# Side-chain changes in a minibinder against a YopX domain-containing protein

A phenylalanine on a short helix of the target, a YopX protein domain-containing protein, presents its aromatic ring to the first and third helices of a 76-residue minibinder. All structures and binding outcomes described here come from computational prediction, and none has been measured experimentally.

Target sequence: MTHLHYRVWDGERMHYWDDEGVSLTIESDGSWFLWHAFGVGWVVYSDDKDAVLMWGTGVKDDEEKMIYPGDVVEYETRNLVQAFGGDGPEYLLERRIICSFGGKHNVPCGFLGNLKVIGNEYENPGLLEAAE

Starting binder: NRRSRHRSPRERRAEEREELRERIAEGMVIMKEYLRDHGLDPEEVLAADDLSQYEEPIADAVALLRAKMEELEALQ

The two are predicted to dock like this:
């Protein structure tokens, strides 16, 4: 049986599917709520102001961390100019914010190395603006 | 026995041309994979007249590729 990898942003904290005591209920009308069994009385509802439910992309980074929409990943990519004999290092660091659309995602692939989640847009707003 | 033959100017140009062709082909594989990974159509990008619509790594690499193609033509 495969686990459903999810996380929920409540506006202040991120909650993961494998956090102790966490349960997610999805109703037939598409609404959902997240329970924290050991945090008695704490609930995140789908219609809370900043509540976001995210499903894992199914791809893990090189440290075996599941990649979710909203994650910022850092990786080494081939330097295209150097590949054609130009100046510079063979690899460059690149950052990307991960998105999902209709079951597809933009997790980097191809000629790259050292893929790592370095934060996400909820816990680390502006992380991409600091990239360089 | 048979001594190693020095390559003629014609043979040297042919070898240089083939080496350059191979270099371009290798870089092209890398570039096309890079472009696809960034949500771009390689045929569209490689044919574009206005490279300013693309980020610098792409624009610079396409310009360098075009210079290499001109160099290849000059070795005919």

That phenylalanine, Phe84, shares its target helix with Leu80, Val81 and Ala83. Nearby strands carry Arg78, Leu92, Glu94 and Arg96, and a loop supplies Pro108 through Phe111. Each mutant is made from, and compared with, the working design, meaning the best binder so far. Mutations are always in the binder and are carried forward only where stated.

## The nonpolar face of helix 1

Of the working design and the Ile30→Val mutant, neither is clearly the better predicted binder. Ile30 in helix 1 rests against target Arg78, Ala83 and Phe111. Valine, shorter by a carbon, keeps Arg78 and Ala83 but no longer reaches Phe111, which suggests that this particular contact adds little. Isoleucine stays.

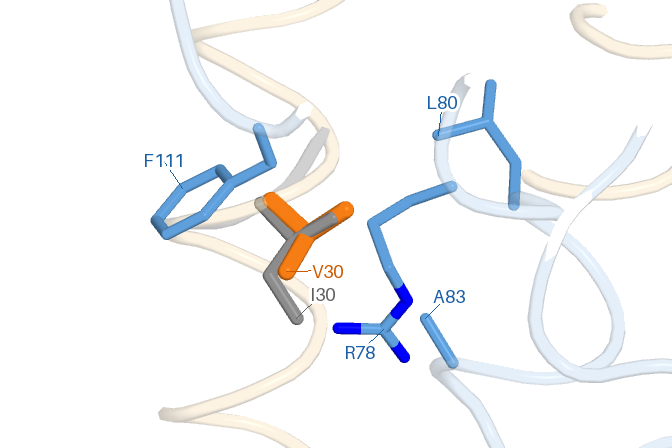
Ile30→Val, with the old side chain in gray, the new one in orange, and target Arg78, Leu80, Ala83 and Phe111 in blue. Only one of the repeated predictions is pictured each time, with dashes for its possible hydrogen bonds; the text goes by what most predictions agree on, which may be fewer bonds.

For the Tyr34→Trp mutant, the computed result is a large loss of binding relative to the working design. Tyr34, a turn further along helix 1, lies against target Leu80, whereas the mutant cannot be placed reliably on the target. The larger indole may not fit the space that the phenol ring occupies.

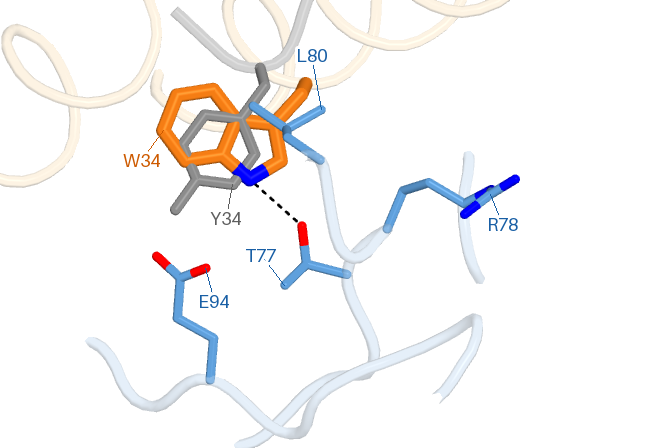
Tyr34→Trp with target Thr77, Arg78, Leu80 and Glu94.

## Around target Ala83 and Phe84

The binder with Lys68→Phe is predicted to be much weaker than the working design. Lys68 in helix 3 only grazes target Phe84, and with phenylalanine no dependable bound arrangement emerges. Aromatic rings often pair well, and the marginal original contact does not explain a loss of this size.

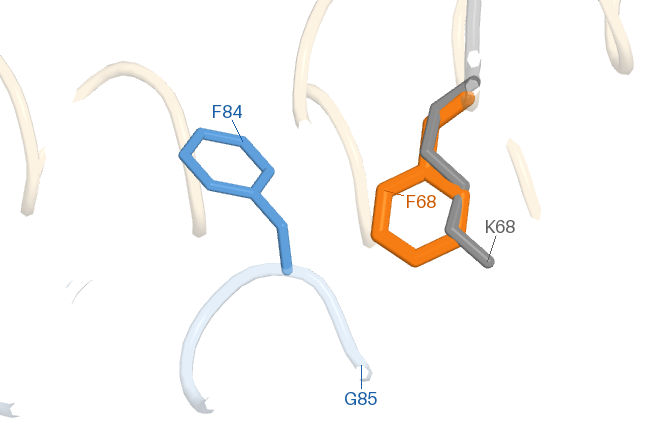
Lys68→Phe, laid onto the earlier design's pose, with target Phe84 and Gly85.

If Glu26→Phe is made, binding is expected to be better. Glu26 in helix 1 has no persistent partner on the target, but phenylalanine settles against Arg78 and Ala83, and binder Arg23 gains contact with target Phe84. A ring can cover both an alanine methyl group and the long arginine side chain, so the gain plausibly comes from a wider buried surface. Phe26 joins the working design.

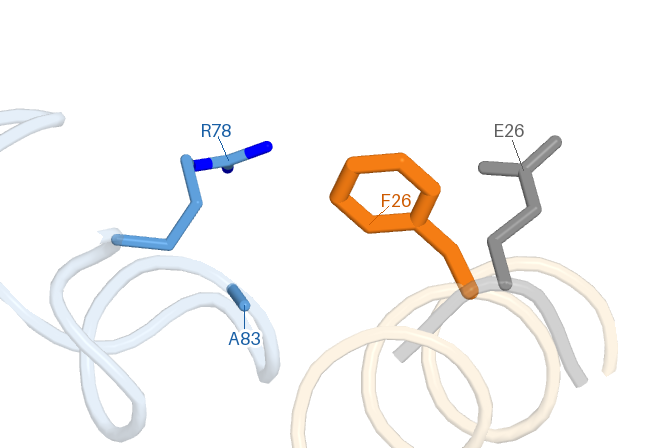
Glu26→Phe with target Arg78 and Ala83.

Mutated by Leu65→Gly, the binder is predicted to hold the target far less strongly. Leu65 in helix 3 presses against target Phe84, and without it the placement of the binder becomes uncertain. Glycine removes the hydrophobic side chain and also tends to destabilize helices, so either effect could contribute.

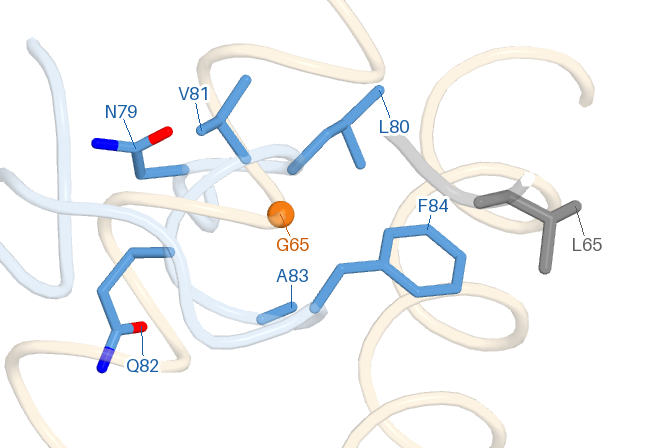
Leu65→Gly, laid onto the earlier design's pose, with target Asn79 through Phe84.

The modelled effect of Arg23→Lys is strongly unfavorable for binding. Arg23 in helix 1 hydrogen-bonds to the backbone of target Ala83 and leans on Phe84, while lysine makes no lasting contact. Binder Phe26 also loses target Arg78 and Ala83, and binder Ala61 loses Phe84. Positive charge alone is apparently insufficient, and the reach and flat guanidinium group of arginine may help seat this end of the helix.

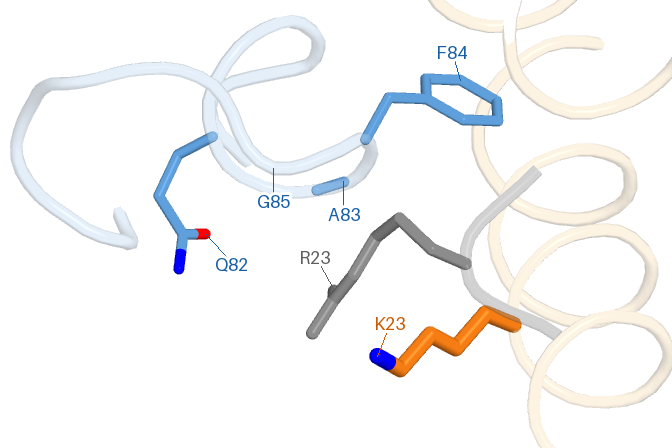
Arg23→Lys with target Gln82, Ala83, Phe84 and Gly85.

Between the working design and the Met31→Ile mutant, the better predicted binder is the working design. Met31 in helix 1 contacts target Phe84, and isoleucine touches Leu80 as well. The added contact brings no net benefit, perhaps because a flexible, unbranched chain fits beside the ring better than a β-branched one.

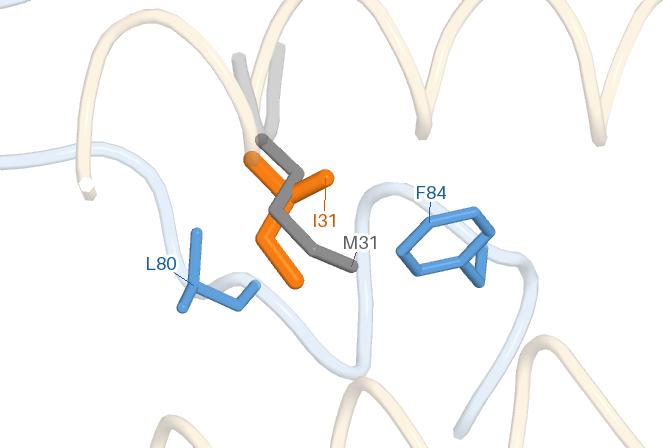
Met31→Ile with target Leu80 and Phe84.

## Helix 3 and the flanks of the site

For the Ala61→Ser mutant, predicted binding shows a loss relative to the working design. Ala61 in helix 3 sits against target Leu80 and Phe84, and serine retains only Leu80. A hydroxyl group is probably costly to bury between these nonpolar side chains.

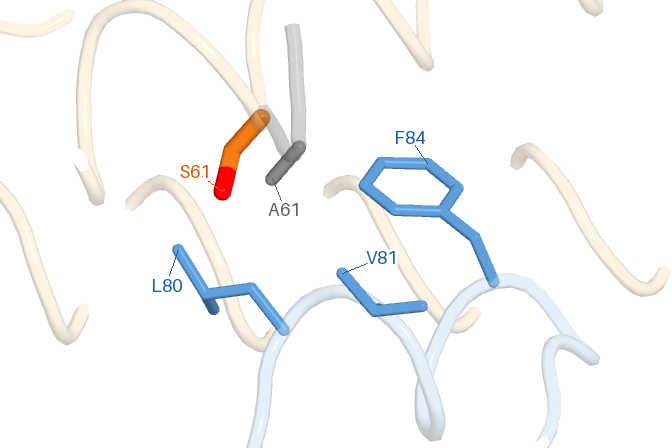
Ala61→Ser with target Leu80, Val81 and Phe84.

The binder with Asp60→Gly is computed to be weaker than the working design. Asp60 in helix 3 merely brushes target Val81, and glycine has no steady partner. With so little contact at stake, a more flexible helix is a plausible cause.

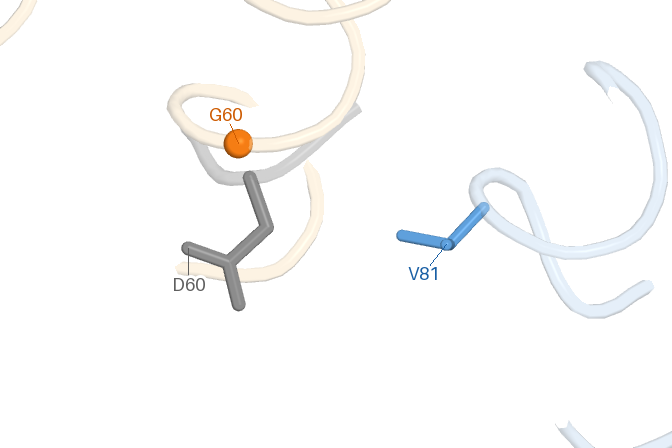
Asp60→Gly with target Val81.

If Leu65→Ala is made, binding is expected to be much poorer. The leucine that meets target Phe84 is cut back to a methyl group, and the complex has no well-defined geometry. Alanine favors helices yet fares badly, as glycine does, which points to the missing hydrophobic bulk as the shared cause.

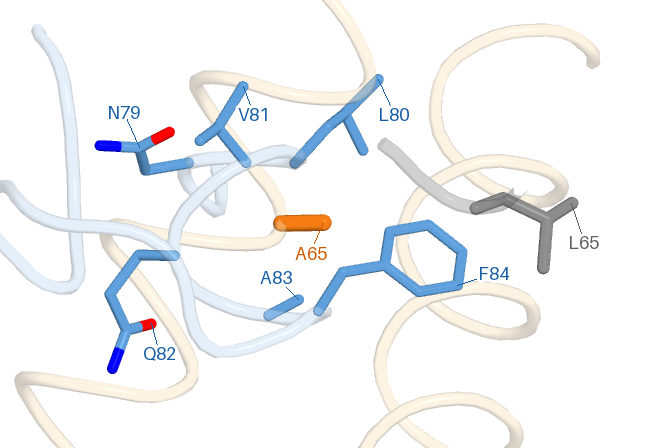
Leu65→Ala, laid onto the earlier design's pose, with target Asn79 through Phe84.

Mutated by Glu33→Ala, the design is predicted to bind less strongly. Both side chains at this helix 1 position touch Phe111 in the target loop, so the contacts offer no clear explanation. The longer glutamate may cover the ring more fully.

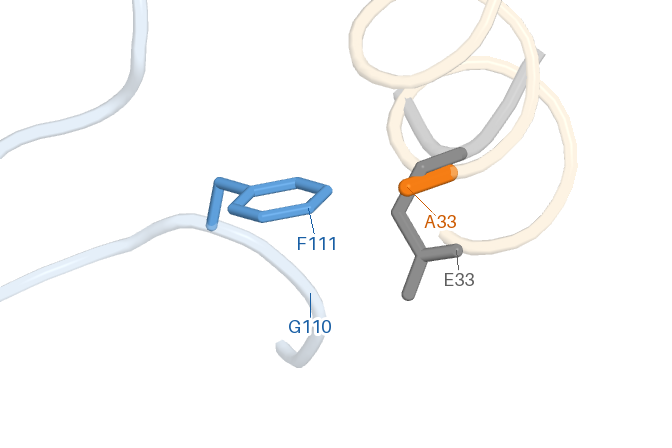
Glu33→Ala with target Gly110 and Phe111.

The computed effect of Ile58→Val is roughly neutral for binding. Either residue at this helix 3 position only skims target Leu80, consistent with a peripheral site that tolerates a small trim. The working design keeps isoleucine.

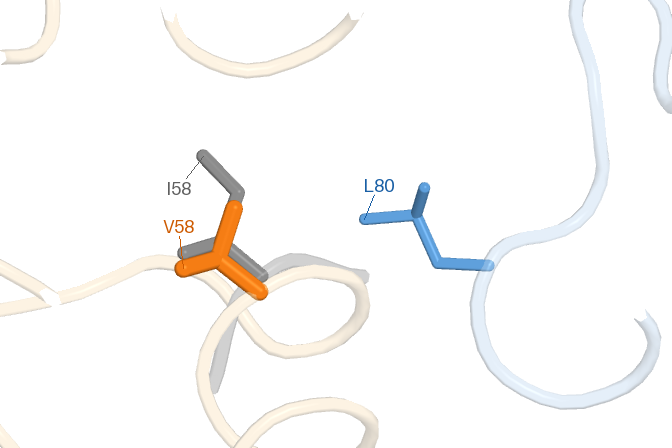
Ile58→Val with target Leu80.

Of the working design and the Pro57→Leu mutant, the better predicted binder is the mutant. Pro57 in helix 3 scarcely reaches target Leu80, whereas leucine nestles against both Leu80 and Leu92. Binder Tyr34 also gains a hydrogen bond to target Glu94. The new hydrophobic packing probably helps, although it cannot be separated from that bond or from freeing the backbone of proline. Leu57 is carried forward alongside Phe26.

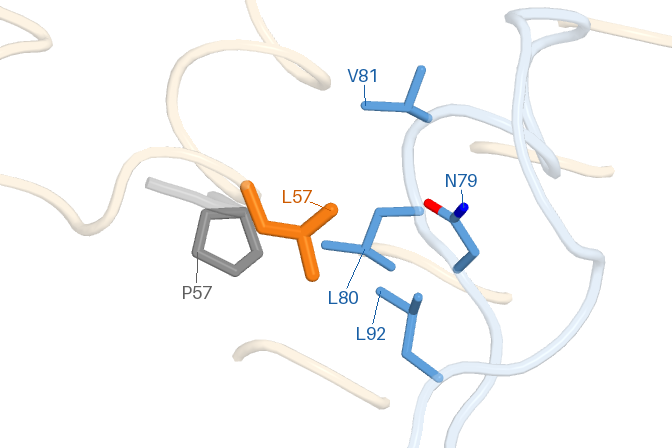
Pro57→Leu with target Asn79, Leu80, Val81 and Leu92.

## Where both binder helices meet Phe84

For the Arg23→Gln mutant, the modelled result is a loss of binding relative to the working design. Glutamine stays against target Phe84 but lacks the hydrogen bond that arginine makes to the Ala83 backbone, and binder Ala61 again parts from Phe84. Neither lysine nor glutamine preserves that bond, supporting a specific role for arginine's length and head group.

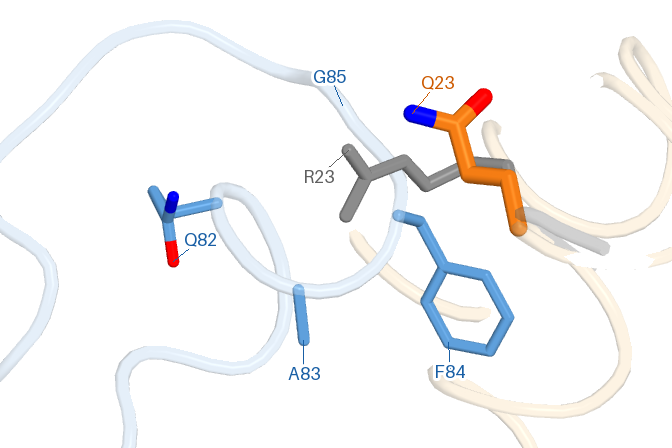
Arg23→Gln with target Gln82, Ala83, Phe84 and Gly85.

The binder with Leu65→Gly, now in the presence of Leu57, is predicted to be much weaker than the working design. Removing the side chain that faces target Phe84 again leaves no trustworthy complex. The added packing at position 57 does not appear to compensate.

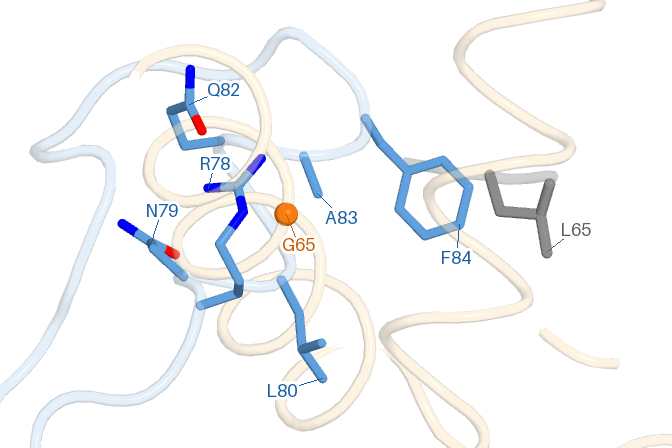
Leu65→Gly, laid onto the earlier design's pose, with target residues including Leu80, Ala83 and Phe84.

If Gly27→Leu is made, binding is expected to be far poorer. Gly27 in helix 1 lies just within reach of target Ala83 and Phe84. Leucine engages both, and binder Met31 picks up target Leu80. However, binder Arg23, Phe26 and Ile30 lose their packing against target Phe84, Ala83 and Phe111, respectively. The new side chain seems to act as a wedge where glycine lets the helices approach closely.

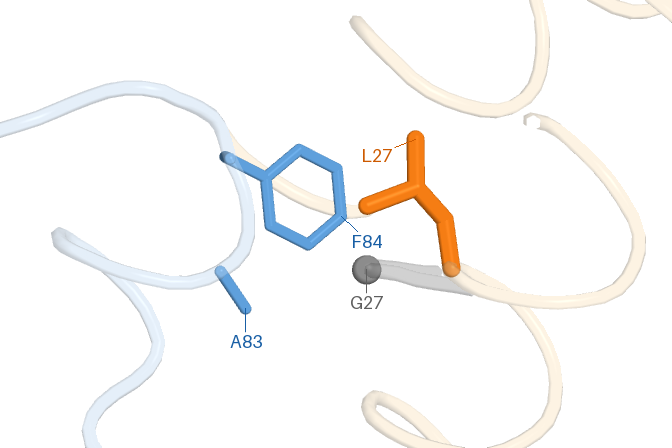
Gly27→Leu with target Ala83 and Phe84.

Mutated by Met31→Tyr, the design is predicted to bind far less strongly. Methionine lies against target Phe84, while the tyrosine mutant finds no convincing position on the target. Together with the isoleucine result, this suggests a confined space that suits a slender, adaptable chain and accommodates a rigid, polar-tipped ring especially poorly.

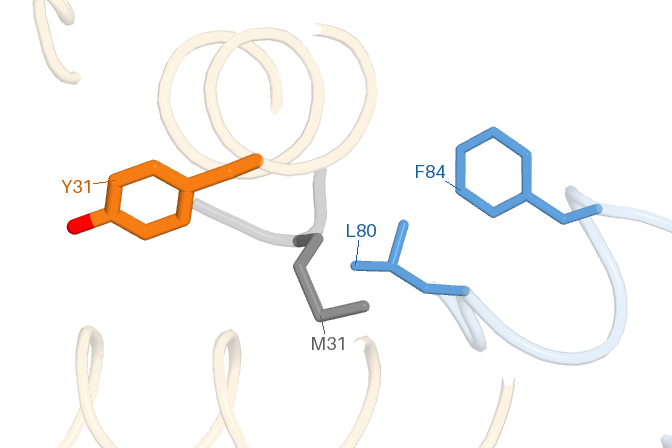
Met31→Tyr with target Leu80 and Phe84.

## The interface as a whole

The best design carries Glu26→Phe and Pro57→Leu. Its predicted binding is far better than that of the starting binder, and its interface is modelled with confidence.

Final binder: NRRSRHRSPRERRAEEREELRERIAFGMVIMKEYLRDHGLDPEEVLAADDLSQYEELIADAVALLRAKMEELEALQ

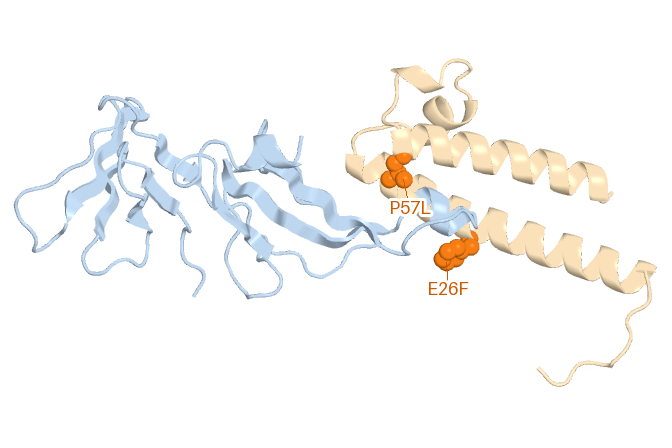
The final complex, with the target in pale blue, the binder in pale orange, and the changed side chains, Phe26 and Leu57, as orange spheres.

The predictions favor a binder that closely surrounds target Phe84 and its helix. On the binder, this means the hydrophobic bulk of leucine at 65, a small nonpolar alanine at 61, a flexible methionine at 31 and the room left by glycine at 27. Arginine at 23 reaches the target Ala83 backbone, and Lys68 also lies against Phe84 in the final complex. Around this center, the predictions favor an aromatic ring at 26 against target Arg78 and Ala83, leucine at 57 against Leu80 and Leu92, and tyrosine at 34 against Leu80 and Glu94.

Other contacts appear in the model but are untested by mutation. Binder Asp37 forms a salt bridge with target Arg96 and a hydrogen bond to the Cys109 backbone, and binder His38 hydrogen-bonds to target Glu94 and Arg96. Binder Val29 meets target Phe111, and binder Leu64 meets target Val81 and Phe84.

Valine is tolerated at binder positions 30 and 58. The predictions disfavor added bulk at 27 or 34, a branched or aromatic residue at 31, phenylalanine at 68, a hydroxyl at 61, lysine or glutamine at 23, and truncation at 33, 60 or especially 65. New contacts appear most useful when they extend the interface and leave the existing packing in place.